Side-chain replacements in a nanobody against a HicB-like antitoxin

The surface covered by the nanobody combined an acidic turn, exposed strands bearing hydrophobic side chains, and the face of a neighboring helix. It belonged to a bacterial HicB-like antitoxin domain-containing protein. All structures and changes in binding were computed, and none was measured experimentally.

Target sequence: MKYRVIIEQDEDGMYVVHCPSLPGCVSQGRTRDEARANIRDAIAGYLASLREHGEAVPPPIEEEIVEVGA

Starting nanobody: QVQLQESGGGLVAAGGSLRLSCAASGNNERLMLMGWYRQAPGKERELVASIFSSIVTYYADSVKGRFTISRDNAKNTVYLAMASLKPEDTAVYYCAAAPGRPGVTNFLLSANYDYWGQGTQVTVSS

Backbone model:
């Protein structure tokens, strides 16, 4: 299953990553590749916790690109 | 080793405002995760708002649009601006924090916070 993630840099240069369809699922890395690996692990742990507690897995969010005028 | 000190609680009339502050001391490590929990009498402790780094925020549905979390990374201080307060907001408010490590997976879970304050009482009279 594929999950969309958002990667941003904070004011100290840390890559901060979160998964919008999984509320509270975050991670970080000093490099983009490290952040990507860490959020993959965070998502796996998040999903395992939901299953252990018998909770439904939220569906991935839908995303659309909306073009607007200049 | 990290100590969290809340301030700004008190008694306020319904519809009023308060601003809670929480300062961290005793550690030079960055506190990537900071947040506010509350516990009313006879209820379980619940997450009110959290902020990861200065980028990702979360608010409980019951406070969205009324409460704002913010932080000052230079001072390791987190704030909770509370507006349009209701009697249902009456609780002890706890500051919580963690340094943020590889593998922190869910900042909505209280188990992911390493440090906790002693709490500050907020009472909203009707």
């Amino acid at each position: 299953m594929k999950y969309r993630v958002i990667i941003e840099q904070d004011e100290d240069g840390m890559y901060v990553v979160h998964c919008p369809s999984l509320p509270g699922c975050v991670s970080q890395g000093r490099t983009r590749d490290e952040a990507r690996a860490n959020i993959r692990d965070a998502i796996a742990g998040y999903l395992a916790s939901l299953r252990e507690h018998g909770e439904a897995v939220p569906p991935p969010i839908e995303e659309e690109i909306v073009e607007v005028g200049a | 080793q990290v100590q969290l000190q809340e301030s700004g609680g008190g008694l306020v009339a319904a519809g009023g405002s308060l601003r809670l502050s929480c300062a961290a001391s005793g550690n030079n490590e960055r506190l990537m995760l900071m947040g506010w929990y509350r516990q009313a009498p006879g209820k379980e402790r619940e997450l009110v708002a959290s902020i990861f780094s200065s980028i990702v925020t979360y608010y409980a549905d019951s406070v969205k649009g009324r409460f704002t979390i913010s932080r000052d990374n230079a001072k390791n201080t987190v704030y909770l601006a509370m507006a349009s307060l209701k009697p249902e907001d009456t609780a002890v408010y706890y500051c919580a924090a963690a340094p943020g490590r590889p593998g922190v997976t869910n900042f909505l879970l209280s188990a992911n916070y390493d440090y906790w304050g002693q709490g500050t009482q907020v009472t909203v009279s009707s």

Residues were numbered sequentially along each chain, without an antibody numbering scheme. Every replacement was in the nanobody, and each variant was compared with its parent, the best design up to that point.

The first variant changed Arg30 to Lys in CDR1 and Ser54 to Asn in CDR2. Arg30 had formed salt bridges with the target's Asp10 and Asp12, while Ser54 had hydrogen-bonded to its Glu11. The modelled interface improved, and this variant became the parent. Lys30 kept the salt bridges, as expected of a positive side chain beside an acidic turn, but Asn54 only grazed the target. These contacts did not explain the gain.

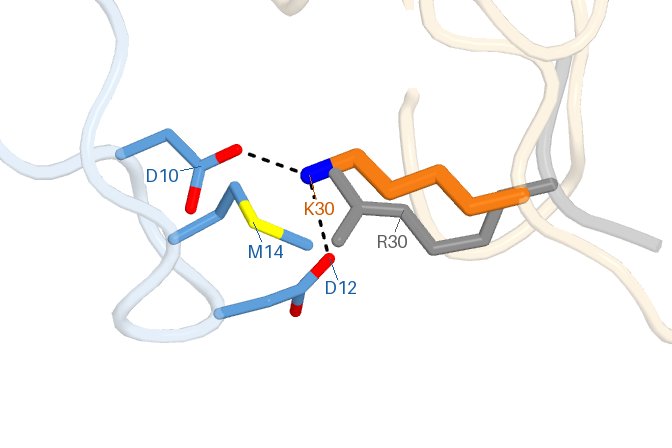
Arg30 to Lys near target Asp10, Asp12 and Met14, with the old side chain in gray, the new one in orange and target residues in blue. These views use one predicted model apiece and draw its polar contacts as dashes; the discussion ignores those that don't recur across predictions.

Two CDR2 replacements followed, Phe52 to Trp and Val56 to Leu. Phe52 had lain across the target's strands at Val16, Val26, Ser27 and Gln28, and Val56 against its His18 and Val26. The calculation disfavored the pair. Trp52 reached the same residues, while Leu56 retained only His18, so the extra bulk may have fitted the strands less closely.

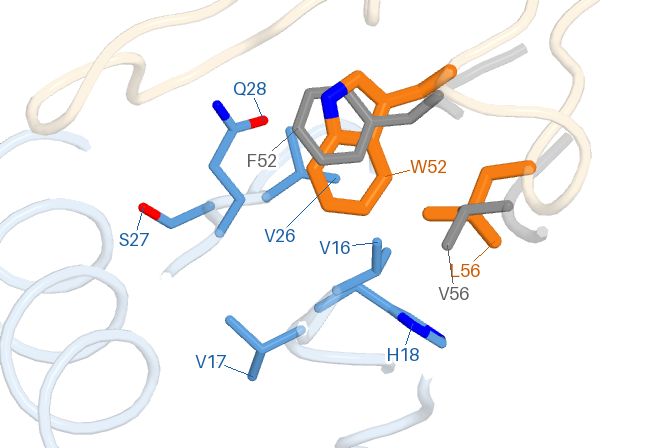
Phe52 to Trp and Val56 to Leu, with target Val16, His18, Val26 and Gln28.

Phe52 to Tyr was then combined with Thr105 to Ile in CDR3. Alongside the strand contacts of Phe52, Thr105 had rested on target Val26 and made a backbone hydrogen bond to it. Predicted binding was essentially unchanged, and the parent was kept. Tyr52 still covered Val16 and Val26 and hydrogen-bonded to Gln28, while Ile105 preserved threonine's contacts. Both sites apparently tolerated a similar shape with different polarity.

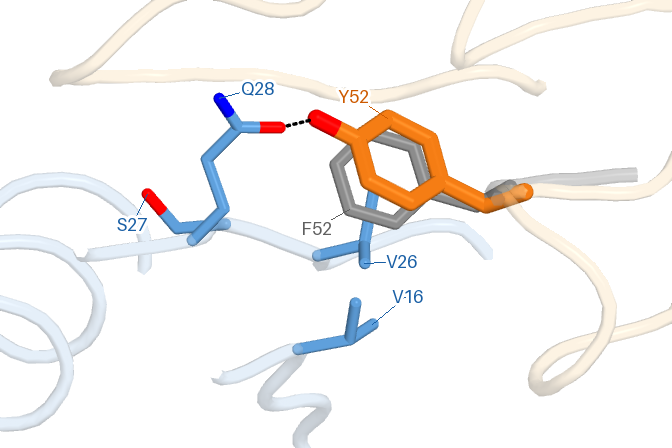
Phe52 to Tyr beside target Val16, Val26, Ser27 and Gln28.

Another variant changed Val56 to Thr, at the contact with target His18 and Val26, and Gly103 to Ala, where the CDR3 backbone had hydrogen-bonded to the helix at Ala42. The modelled interaction got weaker. Thr56 added a hydrogen bond to His18, and Ala103 leaned on Asn38 and Ala42 without the backbone bond. Losing that bond, or partly burying a hydroxyl, may have outweighed the additions.

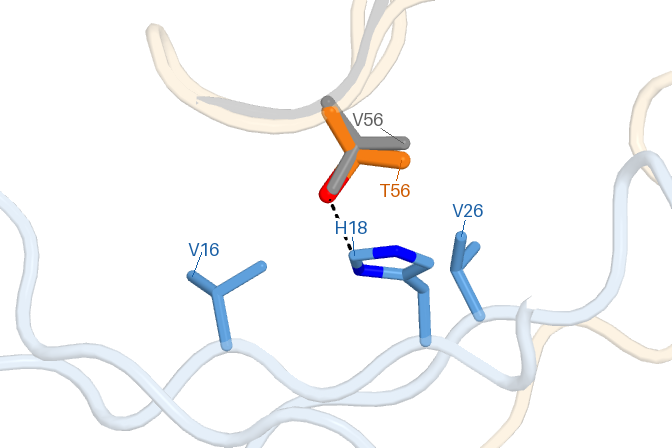
Val56 to Thr beside target Val16, His18 and Val26.

Next came Ser53 to Tyr and Phe107 to Arg. Ser53 had hydrogen-bonded to target Asp10, while Phe107 in CDR3 had covered Gly24 and Val26 and bonded to the Gly24 backbone. A large predicted loss followed. Tyr53 spread over Asp10, Met14, Val16 and Gln28 but lost the hydrogen bond. Arg107 kept the backbone bond and the Val26 contact, although its charge was probably ill suited to this nonpolar patch.

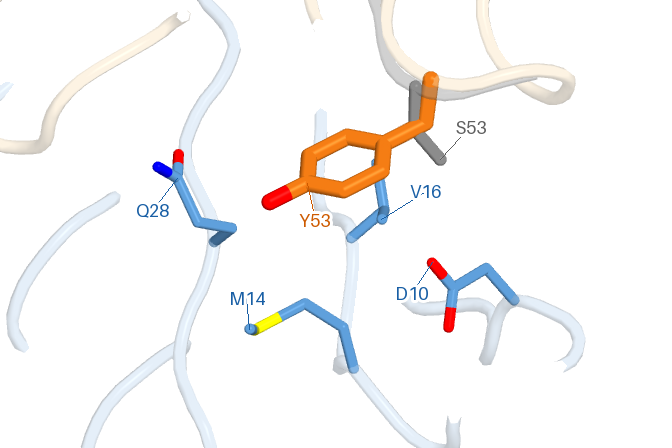
Ser53 to Tyr among target Asp10, Met14, Val16 and Gln28.

Ile55 to Ser and Asn106 to Arg altered residues that had rested, respectively, on the target's Glu8, Asp10 and Val16 and on its Tyr46. This variant was expected to be a much weaker binder. It could not be placed reliably on the target, leaving its contacts unknown. Removing isoleucine's hydrophobic bulk was one plausible cause.

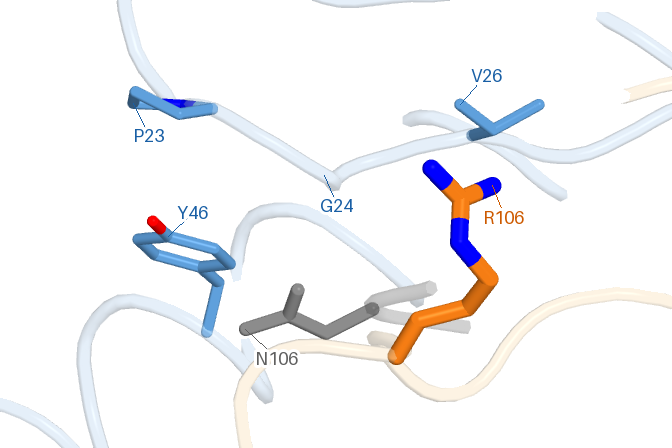
Asn106 to Arg, with target Pro23, Gly24, Val26 and Tyr46.

Leu33 to Gln changed a CDR1 residue with no consistent target contact, and Phe107 to Tyr changed the ring over target Gly24 and Val26. The calculation favored this variant, which became the parent. Gln33 made no lasting contact either. Tyr107 kept the backbone bond to Gly24, though with less packing, and nanobody Thr105 now reached target Tyr46. A small adjustment of CDR3 may have helped.

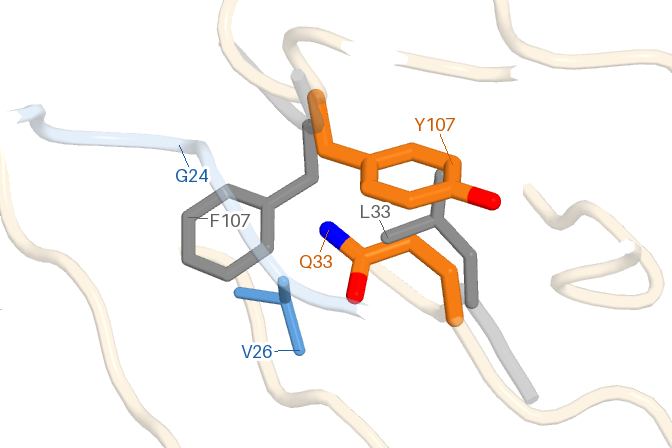
Phe107 to Tyr and Leu33 to Gln, with target Gly24 and Val26.

Within CDR3, Val104 to Tyr was paired with Ala111 to Glu. Val104 had only brushed target Val26 and Ala42, and Ala111 had no stable contact. The modelled interface deteriorated. Tyr104 lay along the helix at Ala42, Gly45 and Tyr46 and hydrogen-bonded to Ser49, but nanobody Gly100 and Pro102 lost contacts. Glu111 made no steady contact, though its negative charge may have been unwelcome near an acidic target.

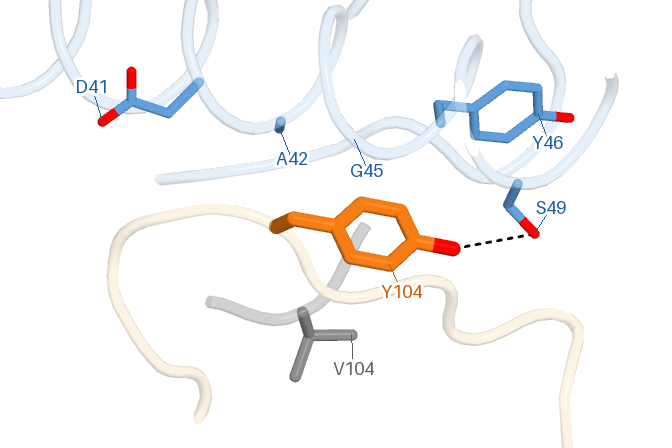
Val104 to Tyr beside target Ala42, Gly45, Tyr46 and Ser49.

The replacements Met32 to Arg and Leu108 to Val affected a CDR1 contact with target Gln28 and a CDR3 contact with Pro23 and Gly24. The modelled interaction became much weaker. Arg32 formed salt bridges with Asp10 and Asp12, but nanobody Lys30 traded Asp10 for Glu11, suggesting competition. The shorter Val108 fell out of contact, and nanobody Tyr107 lost its backbone bond, so that end of the interface had probably loosened.

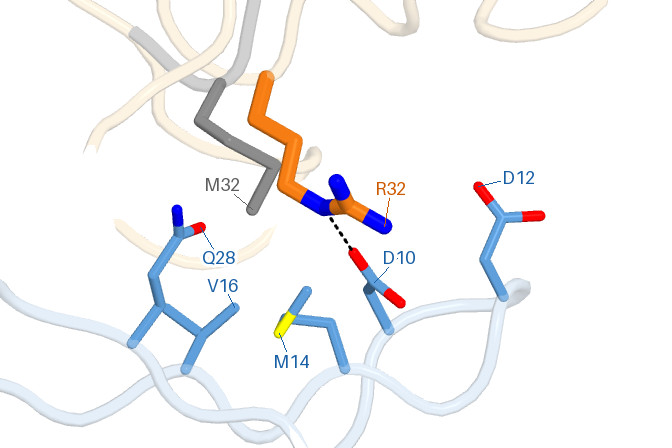
Met32 to Arg near target Asp10, Asp12, Met14 and Gln28.

Lys30 to Arg restored the original partner of target Asp10 and Asp12, while Asn112 to Phe changed a CDR3 residue outside the contact area. The result was a predicted loss. Arg30 kept the salt bridges, and Phe112 found no regular partner. Nanobody Gly100 and Thr105 lost contacts, but the cause was unclear.

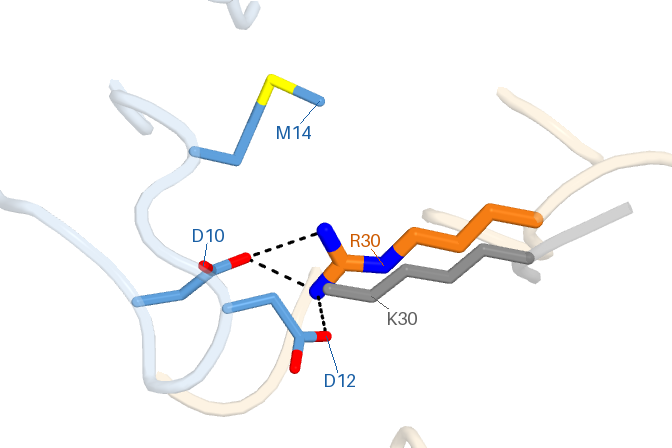
Lys30 to Arg beside target Asp10, Asp12 and Met14.

Val104 to Tyr and Asn112 to Phe were then tried together, replacing a residue that skimmed target Val26 and Ala42 and one without steady contact. The modelled interface improved, making this the parent. Tyr104 covered Gly45, Tyr46 and Ser49, where glycine's lack of a side chain plausibly left room for a ring. Phe112 still stood apart, and nanobody Asn54 engaged target Glu11. Each replacement had appeared in a disfavored pair, so neither could be credited alone.

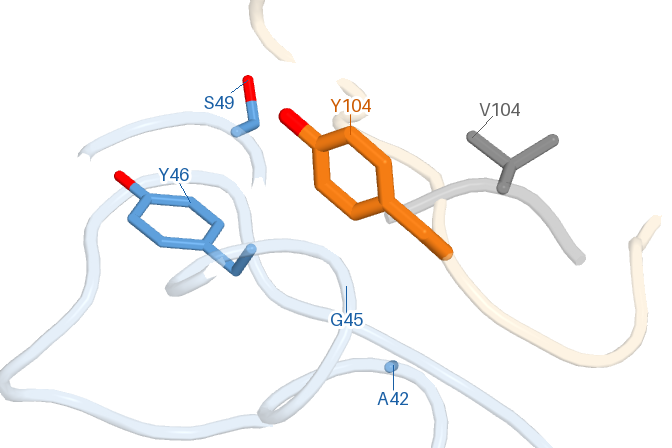
Val104 to Tyr beside target Ala42, Gly45, Tyr46 and Ser49.

Ile55 to Tyr and Gly100 to Tyr replaced the side chain lying on target Glu8, Asp10 and Val16 and a CDR3 glycine just touching Gln28. The calculation strongly disfavored them. The nanobody shifted, with Tyr55 hydrogen-bonding to Glu11 and Tyr100 resting against Gln28. One or both rings were probably too large for the earlier arrangement.

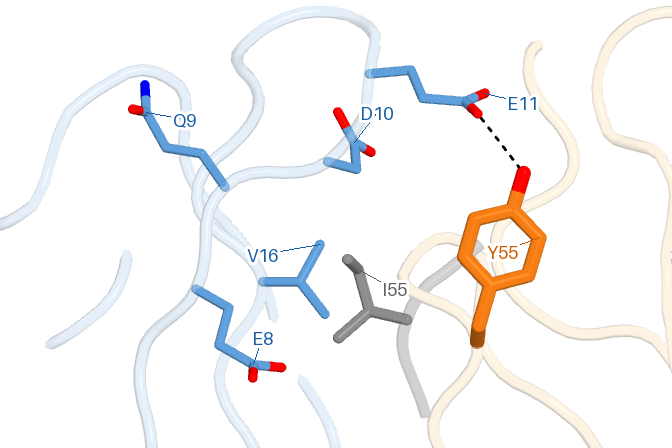
Ile55 to Tyr near target Glu8, Asp10, Glu11 and Val16.

Gly103 to Val and Leu108 to Ile came next. Gly103 had lightly touched target Asp41 and Ala42, and Leu108 had covered Pro23 and Gly24. The modelled interface deteriorated sharply. Val103 added little contact, and Ile108 lost its hold. Like valine at 108, isoleucine branches close to the backbone, suggesting that leucine's shape mattered beyond its hydrophobicity.

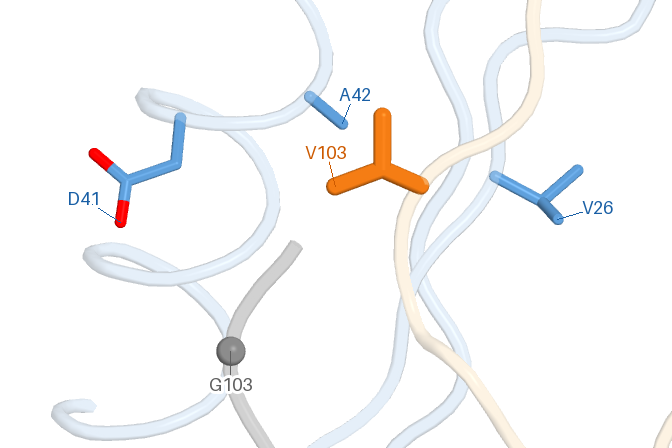
Gly103 to Val near target Val26, Asp41 and Ala42, with the parent laid onto the new pose.

Phe52 to Pro removed the ring over target Val16, Val26 and Ser27, while Gly100 to Gln added a side chain beside Gln28. A far weaker binder was predicted. Gln100 hydrogen-bonded to the Gln28 backbone, but Pro52 reached only Val26, and nanobody Ser53 and Asn54 lost their hydrogen bonds. Proline may have distorted CDR2 as well as covering less surface.

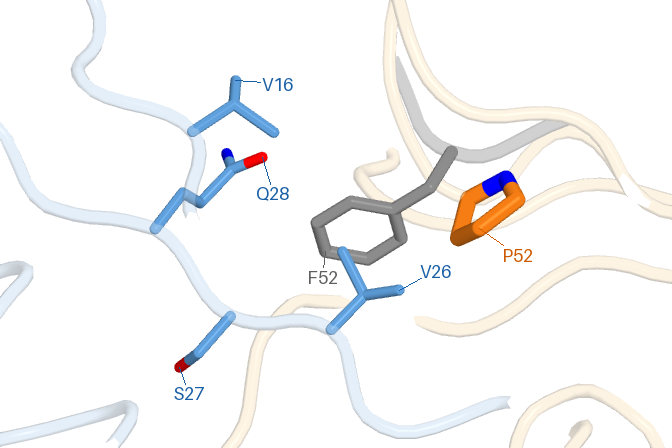
Phe52 to Pro beside target Val16, Val26, Ser27 and Gln28.

Phe52 to Leu and Tyr107 to Arg replaced two rings, one on target Val16, Val26 and Ser27, the other on Gly24 and Val26. The predicted loss was large. Leu52 no longer reached Ser27, Arg107 retained tyrosine's contacts, and nanobody Asn54 let go of target Glu11. With so much preserved, the contacts explained little, although flat rings may have fitted better.

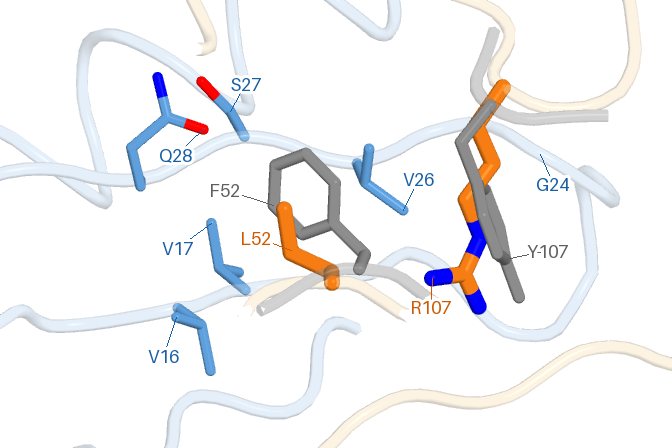
Phe52 to Leu and Tyr107 to Arg, with target Val16, Gly24, Val26 and Ser27.

Phe52 to Asn changed the same strand contact, and Arg101 to Leu changed a CDR3 residue linked to target Gln28 by a backbone hydrogen bond. This pair was heavily disfavored by the calculation. No dependable binding arrangement emerged. A small polar side chain at 52 would probably have covered the target's valines poorly.

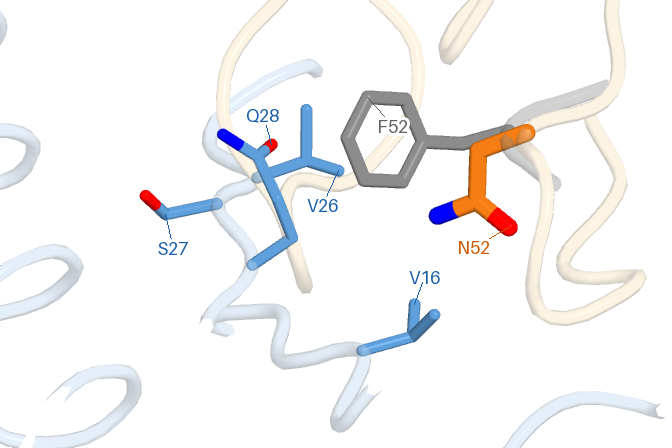
Phe52 to Asn near target Val16, Val26, Ser27 and Gln28, with the variant laid onto the parent's pose.

Tyr104 to His and Tyr107 to Arg altered the contacts with the target's helix at Gly45, Tyr46 and Ser49 and with its Gly24 and Val26. The modelled interaction got far weaker. His104 left the helix and only grazed Val26, while Arg107 moved to Tyr46 and lost the Gly24 backbone bond. CDR3 appeared to have lost its seating on both patches.

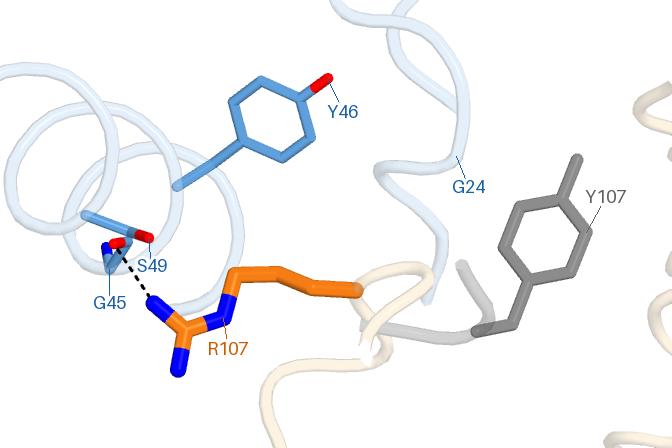
Tyr107 to Arg near target Gly24, Gly45, Tyr46 and Ser49, with the parent laid onto the new pose.

The best design overall carried Lys30, Gln33, Asn54, Tyr104, Tyr107 and Phe112. It had a confidently modelled interface and was expected to be a much stronger binder than the starting nanobody.

Final nanobody: QVQLQESGGGLVAAGGSLRLSCAASGNNEKLMQMGWYRQAPGKERELVASIFSNIVTYYADSVKGRFTISRDNAKNTVYLAMASLKPEDTAVYYCAAAPGRPGYTNYLLSAFYDYWGQGTQVTVSS

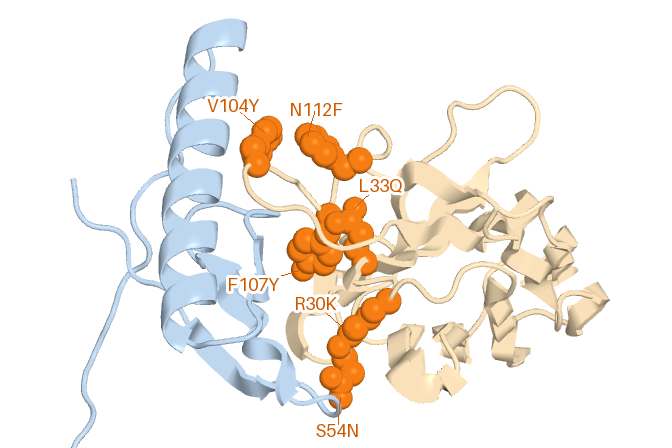
The final complex, with the target in pale blue, the nanobody in pale orange and side chains that differ from the start as orange spheres.

Because replacements came in pairs, the preferences at single positions remained inferences. At the target's acidic turn, the predictions favored a positive nanobody residue at 30, preferably lysine, with small polar hydrogen-bonding residues at 53 and 54. Over the strands, they favored Phe or Tyr at 52, Ile55 and Val56. In CDR3, they favored Tyr104 against the helix, Tyr107 with its backbone bonded to target Gly24, and Leu108 against target Pro23.

The calculation disfavored variants with a nonaromatic residue at 52, arginine at 32 or 107, side chains replacing Gly100 or Gly103, or branching near the backbone at 108. New hydrogen bonds and salt bridges did not ensure a predicted gain, and the favored variants mostly preserved the existing fit across the turn, strands and helix.